# A nanobody against HNS binding protein

The target, HNS binding protein: MAMTKRAIVSFNLKAVLPTDQEEFIIKGLRELAKDVHSGEINPDGKQRHMLTLWLTEGMDAVIEFVLRDSFRSTIKEAVQEYSDAEFFSVSPATVRFKQ

The starting nanobody, numbered sequentially along its chain: QVQLVESGGGLVQAGGSLRLSCTASGYIFGLYTMAWYRQAPGKERELVAAIRNDGSANYADSVKGRFTISRDNTKNTVSLQMDSLKPEDTAVYYCNAGLEFYPRRKEFQFWGQGTQVTVSS

Here is the predicted structure of the unmutated complex.
Amino acid sequence: MAMTKRAIVSFNLKAVLPTDQEEFIIKGLRELAKDVHSGEINPDGKQRHMLTLWLTEGMDAVIEFVLRDSFRSTIKEAVQEYSDAEFFSVSPATVRFKQ
Amino acid sequence: QVQLVESGGGLVQAGGSLRLSCTASGYIFGLYTMAWYRQAPGKERELVAAIRNDGSANYADSVKGRFTISRDNTKNTVSLQMDSLKPEDTAVYYCNAGLEFYPRRKEFQFWGQGTQVTVSS
Repeated sequence: MAMTKRAIVSFNLKAVLPTDQEEFIIKGLRELAKDVHSGEINPDGKQRHMLTLWLTEGMDAVIEFVLRDSFRSTIKEAVQEYSDAEFFSVSPATVRFKQ
Repeated sequence: QVQLVESGGGLVQAGGSLRLSCTASGYIFGLYTMAWYRQAPGKERELVAAIRNDGSANYADSVKGRFTISRDNTKNTVSLQMDSLKPEDTAVYYCNAGLEFYPRRKEFQFWGQGTQVTVSS
């Protein structure tokens, strides 16, 4: 029987969100809110969560949510590139923003 | 601004294969759902395949089982492997990036210039 080990790896990350990308995200959220309010679209679970987060926690929290989603996917892919999938599996990263 | 550059188009015989590639720049690539669309002369542009930032993909019924979309978030690339090509696959193929949480809204999409795929019988 093979041996299995489970580990948690943590590291610090600094990301710079360009102003034009930040503004693009904000415009996207604003238009989503308009389309949901008018009834033009029925929001999915992520969209509803983001709109609720905007109302309850503010735009900074929404930006962090969107960045977390992106970081989790990219980090998982990068770790998989260094790992032989036959012997390694990795979950999406847990991301916590520093205050 | 997001810029998308396609490559890999060309002329191919029916039954053949072709691989399209699209490289993106000017954005944090995990923020977007990537897609390939195609447009044949006189027809509306149609979705061929899309792939979310987590790697989940969906396909048009007409290409399912023949085409494979993939993305590499570390290299900002999306690819379309096209196998068992048919004359009806002839079209200009466009790379598309849509904002992940609202990718269907045209205002939050970016398009490449397109690459011609021609499948001869």

All structures and outcomes described here came from computational prediction, and none was measured.

## 1. F101L, R105T and F108Y

With these CDR3 swaps, the variant was predicted to match the starting design, which remained the reference. L101 kept the backbone hydrogen bond to target Q47 but no longer reached target L29 or V66. T105 gave up the arginine's salt bridges to target E31 and D35, and Y108 lost touch with target F24. The lost contacts did not explain the even result.

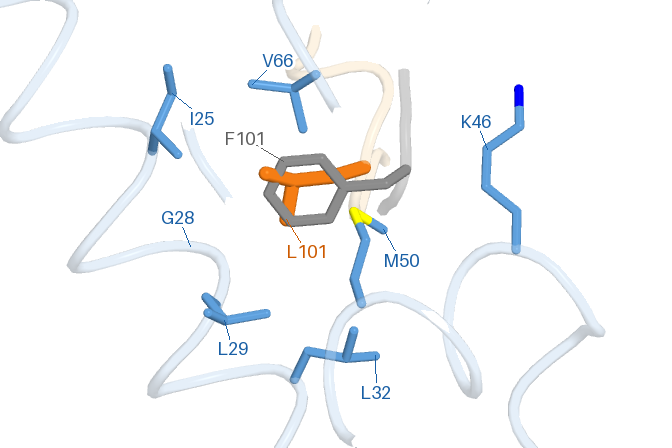
F101L near target I25, G28, L29, M50 and V66, with the old side chain gray, the new one orange and target residues blue. The close-ups each come from a single predicted structure, whose polar contacts are dashed; the description keeps to bonds found in a majority of the models.

## 2. Y32F, D54M and F108W

Modelled binding moved downward after these swaps, one in each CDR, and the reference stood. Originally, Y32 had hydrogen-bonded to target Q21, D54 had grazed target S73, and F108 had lain along target F24, K27, G28 and E31. The variant could not be placed reliably, so its contacts offered no explanation.

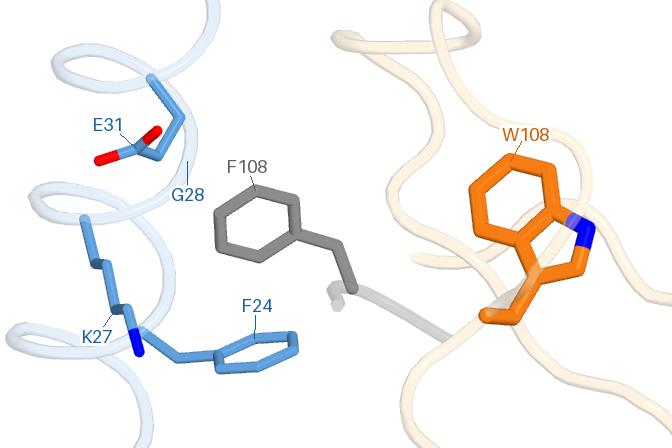
F108W beside target F24, K27, G28 and E31, with the variant laid onto the earlier design's pose.

## 3. G26R, Y27S and L31I

This CDR1 trio was a predicted winner and became the reference. S27 replaced the tyrosine's packing against target Q21 with a hydrogen bond. I31 kept the leucine's contact with target V66 and added Q21 and I25, while R26 only brushed target P18. The backbone of binder I28 also bonded to Q21, suggesting that the loop as a whole had settled better around that glutamine.

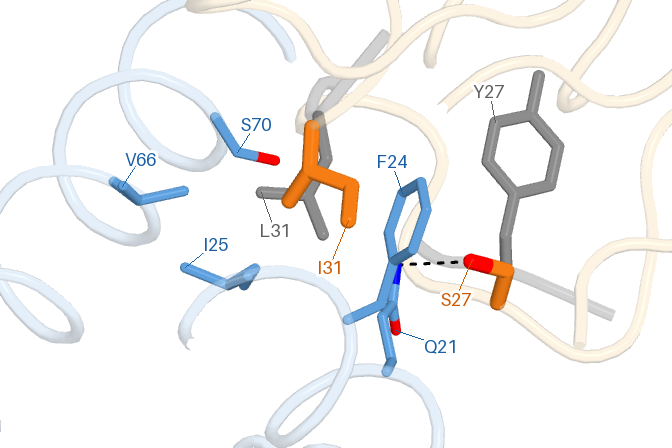
L31I and Y27S with target Q21, F24, I25, V66 and S70.

## 4. S27G, G30T and Y32K

Swapping these into CDR1 gave a much weaker predicted binder, with no dependable pose, and the reference was kept. Glycine removed the hydroxyl that had bonded to target Q21, threonine added bulk near target S70, and lysine put a charge where a ring had met target F24. Any of these could have unsettled the loop.

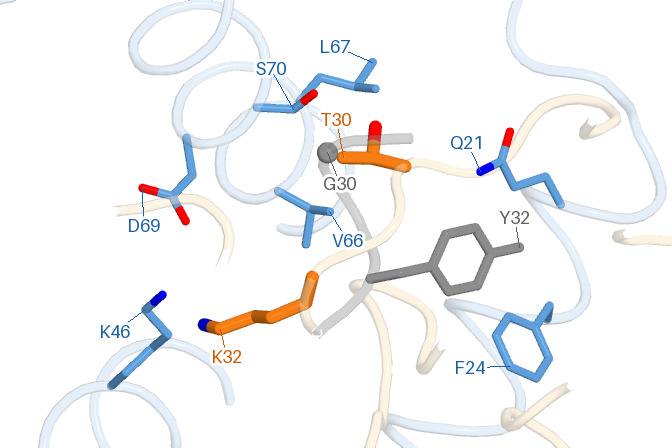
G30T and Y32K near target Q21, F24, L67 and S70, with the variant laid onto the earlier design's pose.

## 5. I31L, N53F and Y102R

These swaps, spread across the CDRs, hindered predicted binding and were dropped. L31 lost contact with target Q21. F53 rested against target S70 and S73 but could not replace the asparagine's hydrogen bond to target D69. R102 formed a salt bridge with target D35 and still touched target L32, but left I41. The new charge pair apparently did not make up for the losses.

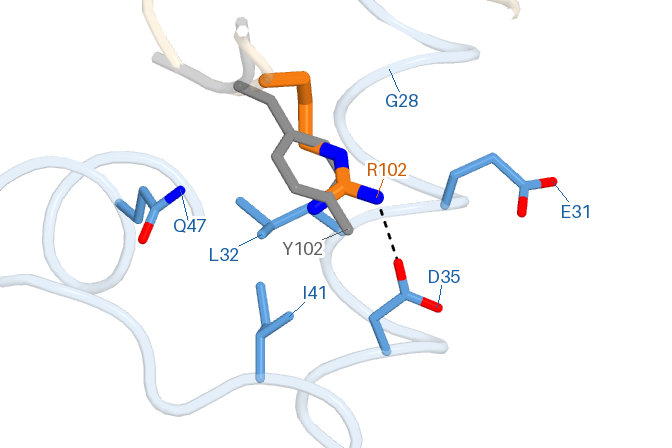
Y102R with target E31, L32, D35 and I41.

## 6. R26G, I31L and F101L

With these CDR1 and CDR3 swaps installed, the binder proved superior in the model and became the reference. The restored G26 made a backbone hydrogen bond to target Q21, and binder R52 gained a salt bridge to target D44. Yet L31 retained only target I25, and L101 packed against only target G28 and M50. The polar gains may have outweighed the reduced hydrophobic packing.

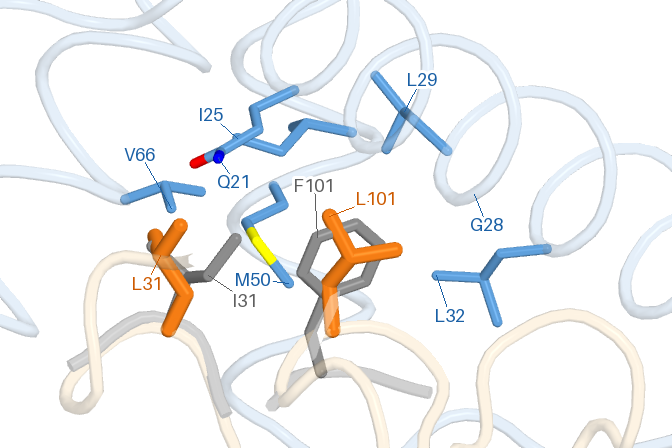
F101L and I31L with target Q21, I25, G28, L29, M50 and V66.

## 7. G30P, L99F and R105N

After these CDR1 and CDR3 swaps, the reference remained by far the better predicted binder. G30 had skimmed target S70, L99 had fitted against target F24 and I25, and R105 had paired with target E31 and D35. No reliable pose emerged. Proline's restricted backbone or phenylalanine's bulk was a plausible cause, whereas variant 1 had tolerated losing the arginine.

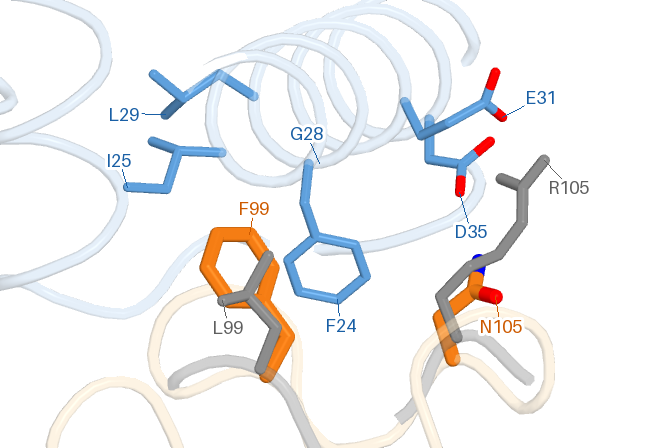
L99F and R105N with target F24, I25, G28, E31 and D35.

## 8. G26R, G30F and E100Q

Computed binding moved sharply downward after these CDR1 and CDR3 swaps, leaving the reference in place. R26 traded a backbone bond to target Q21 for a salt bridge with target D20, and F30 reached target L67 and S70. Neutral Q100, however, lost the glutamate's salt bridge to target K46, and binder N53 let go of target D69. Since R26 had appeared in an improved variant, suspicion fell more on the other two swaps.

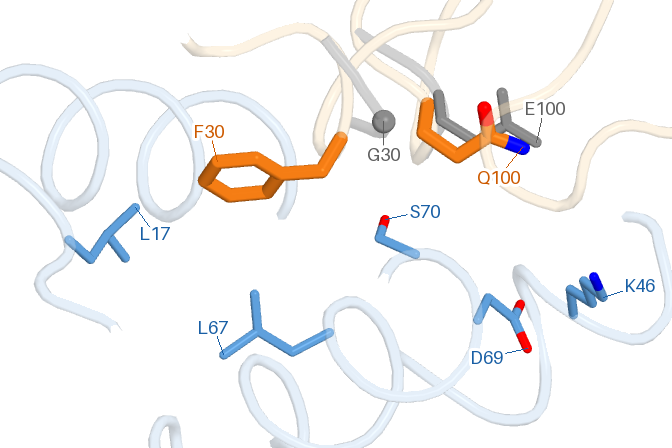
G30F and E100Q with target K46, L67, D69 and S70.

## 9. S27Y, Y32F and L101F

This aromatic set in CDR1 and CDR3 came out a predicted winner and was carried forward as the reference. Y27 lay against target D20, Q21 and F24 and hydrogen-bonded to the D20 backbone. F32 packed against F24, which the tyrosine had only grazed in the previous reference. F101 extended the leucine's coverage to target I25, L29, L32 and V66. Broad rings seemed to suit this largely nonpolar helical surface, even though binder R52 lost its salt bridge.

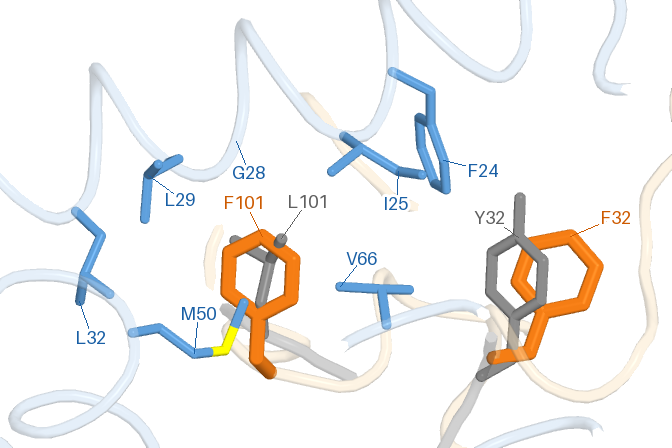
L101F and Y32F with target F24, I25, G28, L29, L32, M50 and V66.

## 10. G30P, Y102F and F110L

Swapped into CDR1 and CDR3, these left a far weaker predicted binder that could not be confidently positioned, and the reference held. F102 lacked the hydroxyl that had bonded to target D35, and L110 removed a ring that had met target F24. Proline again replaced the glycine near target S70, adding to the suspicion that the loop needed flexibility or room there.

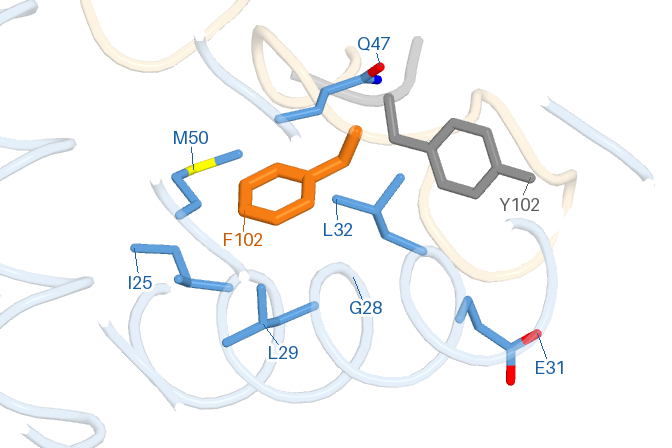
Y102F with target G28, L29, E31, L32 and Q47.

## 11. Y27N, D54L and F101I

One swap in each CDR here hindered predicted binding severely, and none was kept. N27 scarcely reached target Q21, and binder G26 and I28 lost their backbone bonds to it. I101 kept part of the ring's hydrophobic patch but missed target G28 and L32. L54 added contacts at target R72 and S73, evidently to little avail. Because a smaller residue at binder position 101 had been tolerated before, the disturbed CDR1 was a plausible contributor.

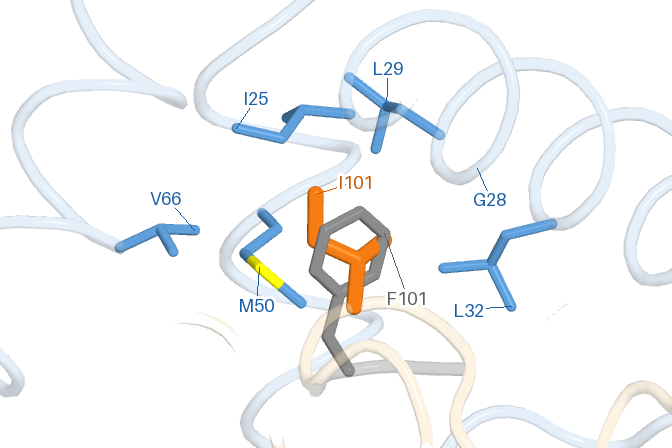
F101I with target I25, G28, L29, L32, M50 and V66.

## 12. G26L, Y27M and F108W

With these CDR1 and CDR3 swaps installed, the modelled binder proved greatly inferior, and the reference was unchanged. L26 preserved the backbone bond to target Q21, but M27 made little of the tyrosine's contact. W108, despite its size, touched only target F24 and K27, leaving G28 and E31. Binder E100 also lost its salt bridge to target K46, so the larger ring may have displaced CDR3.

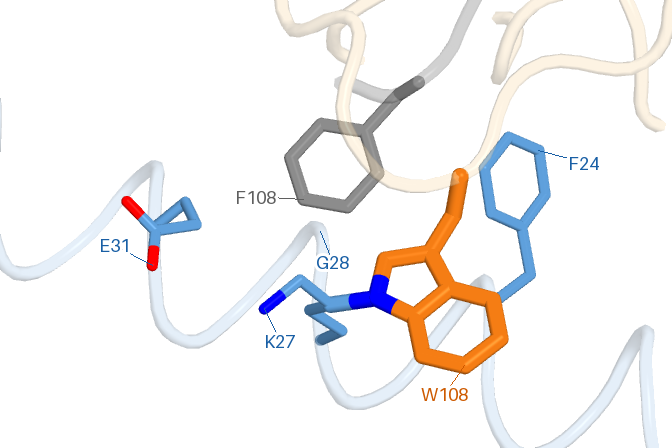
F108W with target F24, K27, G28 and E31.

## 13. I28L, Y102H and R105K

The reference was predicted to bind better than this CDR1 and CDR3 variant and was retained. L28 kept its backbone bond to target Q21 and added contact with target S70. H102 still bonded to target D35 but fell short of I41, while K105 paired with D35 but not target E31. Binder F101 also slipped off target L32 and V66. Similar chemistry with shorter reach seemed to loosen the fit.

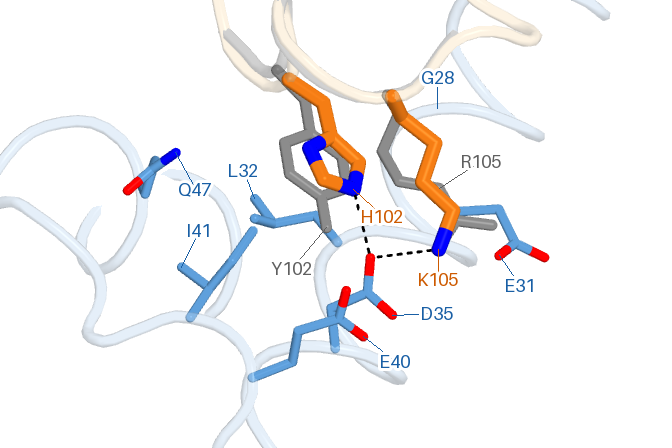
Y102H and R105K with target E31, L32, D35 and I41.

## 14. Y27E, D54N and E100A

Per the model, binding fell steeply after these swaps across the CDRs, and they were discarded. E27 hydrogen-bonded to target Q21 but brought a negative charge close to target D20. A100 lost the salt bridge to target K46, while N54, like the aspartate, merely skirted target S73. Framework hydrogen bonds to target E77 and E81 also disappeared. Poorer charge matching was a likely cause.

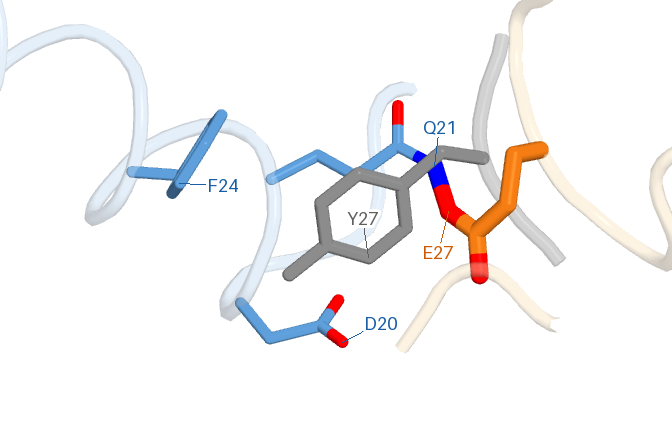
Y27E with target D20, Q21 and F24.

## 15. Y27N, I28Q and L99W

This CDR1 and CDR3 combination was a predicted loser by a wide margin, so the reference stayed. N27 touched target Q21 but not D20 or F24, and Q28 lost the backbone bond to Q21. W99 added target I25 and M50 to the leucine's contacts, while binder L31 came away from I25. The tryptophan may have gained its packing by crowding its neighbours.

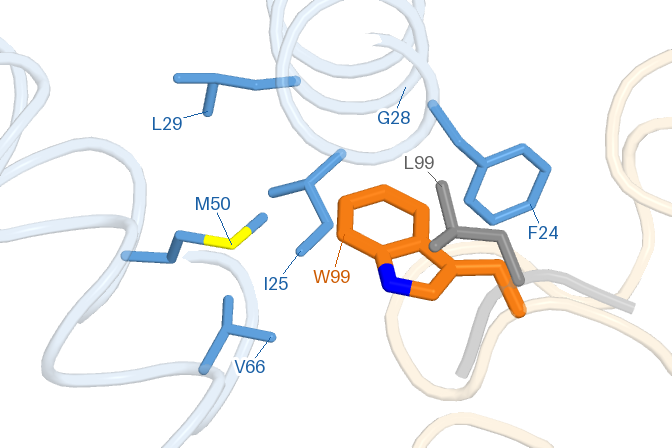
L99W with target F24, I25, G28 and M50.

## 16. G98A, R104N and R105K

These CDR3 swaps yielded a weaker predicted binder and were not adopted. Neither glycine nor alanine at binder position 98 touched the target steadily, and N104 lost only a glancing contact with target I41. K105 kept the salt bridges to target E31 and D35. Farther away, binder Y27 separated from target D20, but the local contacts did not explain the decline.

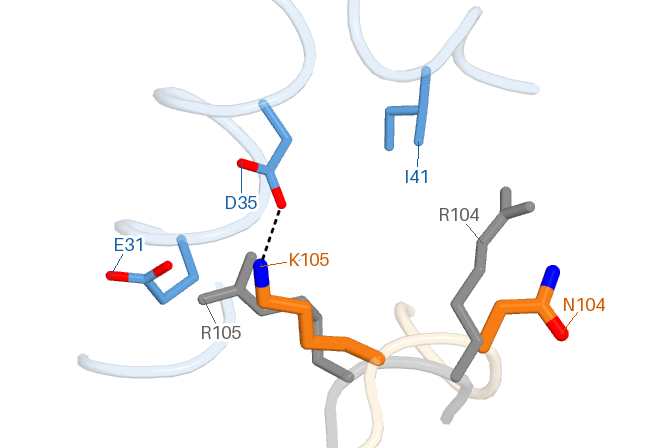
R105K and R104N with target E31, D35 and I41.

## What the target wants from a binder

The best design was variant 9: QVQLVESGGGLVQAGGSLRLSCTASGYIFGLFTMAWYRQAPGKERELVAAIRNDGSANYADSVKGRFTISRDNTKNTVSLQMDSLKPEDTAVYYCNAGLEFYPRRKEFQFWGQGTQVTVSS

It had a confidently modelled interface and was predicted to bind far better than the start. All other adopted swaps had been reversed, so this comparison isolated Y32F. Removing the hydroxyl cost a hydrogen bond to target Q21 but preserved packing against target F24. The backbones of binder G26 and I28 now bonded to Q21, suggesting that the change let CDR1 seat better. The decline in variant 2 therefore probably arose from D54M, F108W or both.

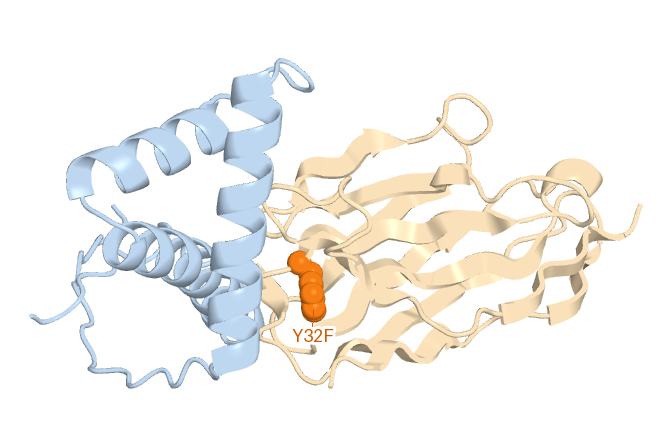
The final complex, with the target pale blue, the binder pale orange and the side chain that differs from the start shown as orange spheres.

The predictions favored a hydrophobic centre, with binder Y27, F32, L99, F108 and F110 gathered around target F24. Binder F101 covered the patch formed by target I25, G28, L29, L32, M50 and V66. There was some latitude, since serine at binder position 27 and leucine at 101 both appeared in improved variants.

Around that centre, the predictions favored matched polar partners: acidic binder E100 for target K46, the ring and hydroxyl of Y102 for target L32, I41 and D35, and N53 for target D69. Binder R105 paired with target E31 and D35, though it was not indispensable. Framework residues N73 and T74 hydrogen-bonded to target E77 and E81.

The predictions disfavored replacing binder G30 or Y102, neutralizing E100, enlarging L99, putting tryptophan at 108 or placing an acid beside target D20. Each was tested only alongside other swaps, so these cautions remain inferences.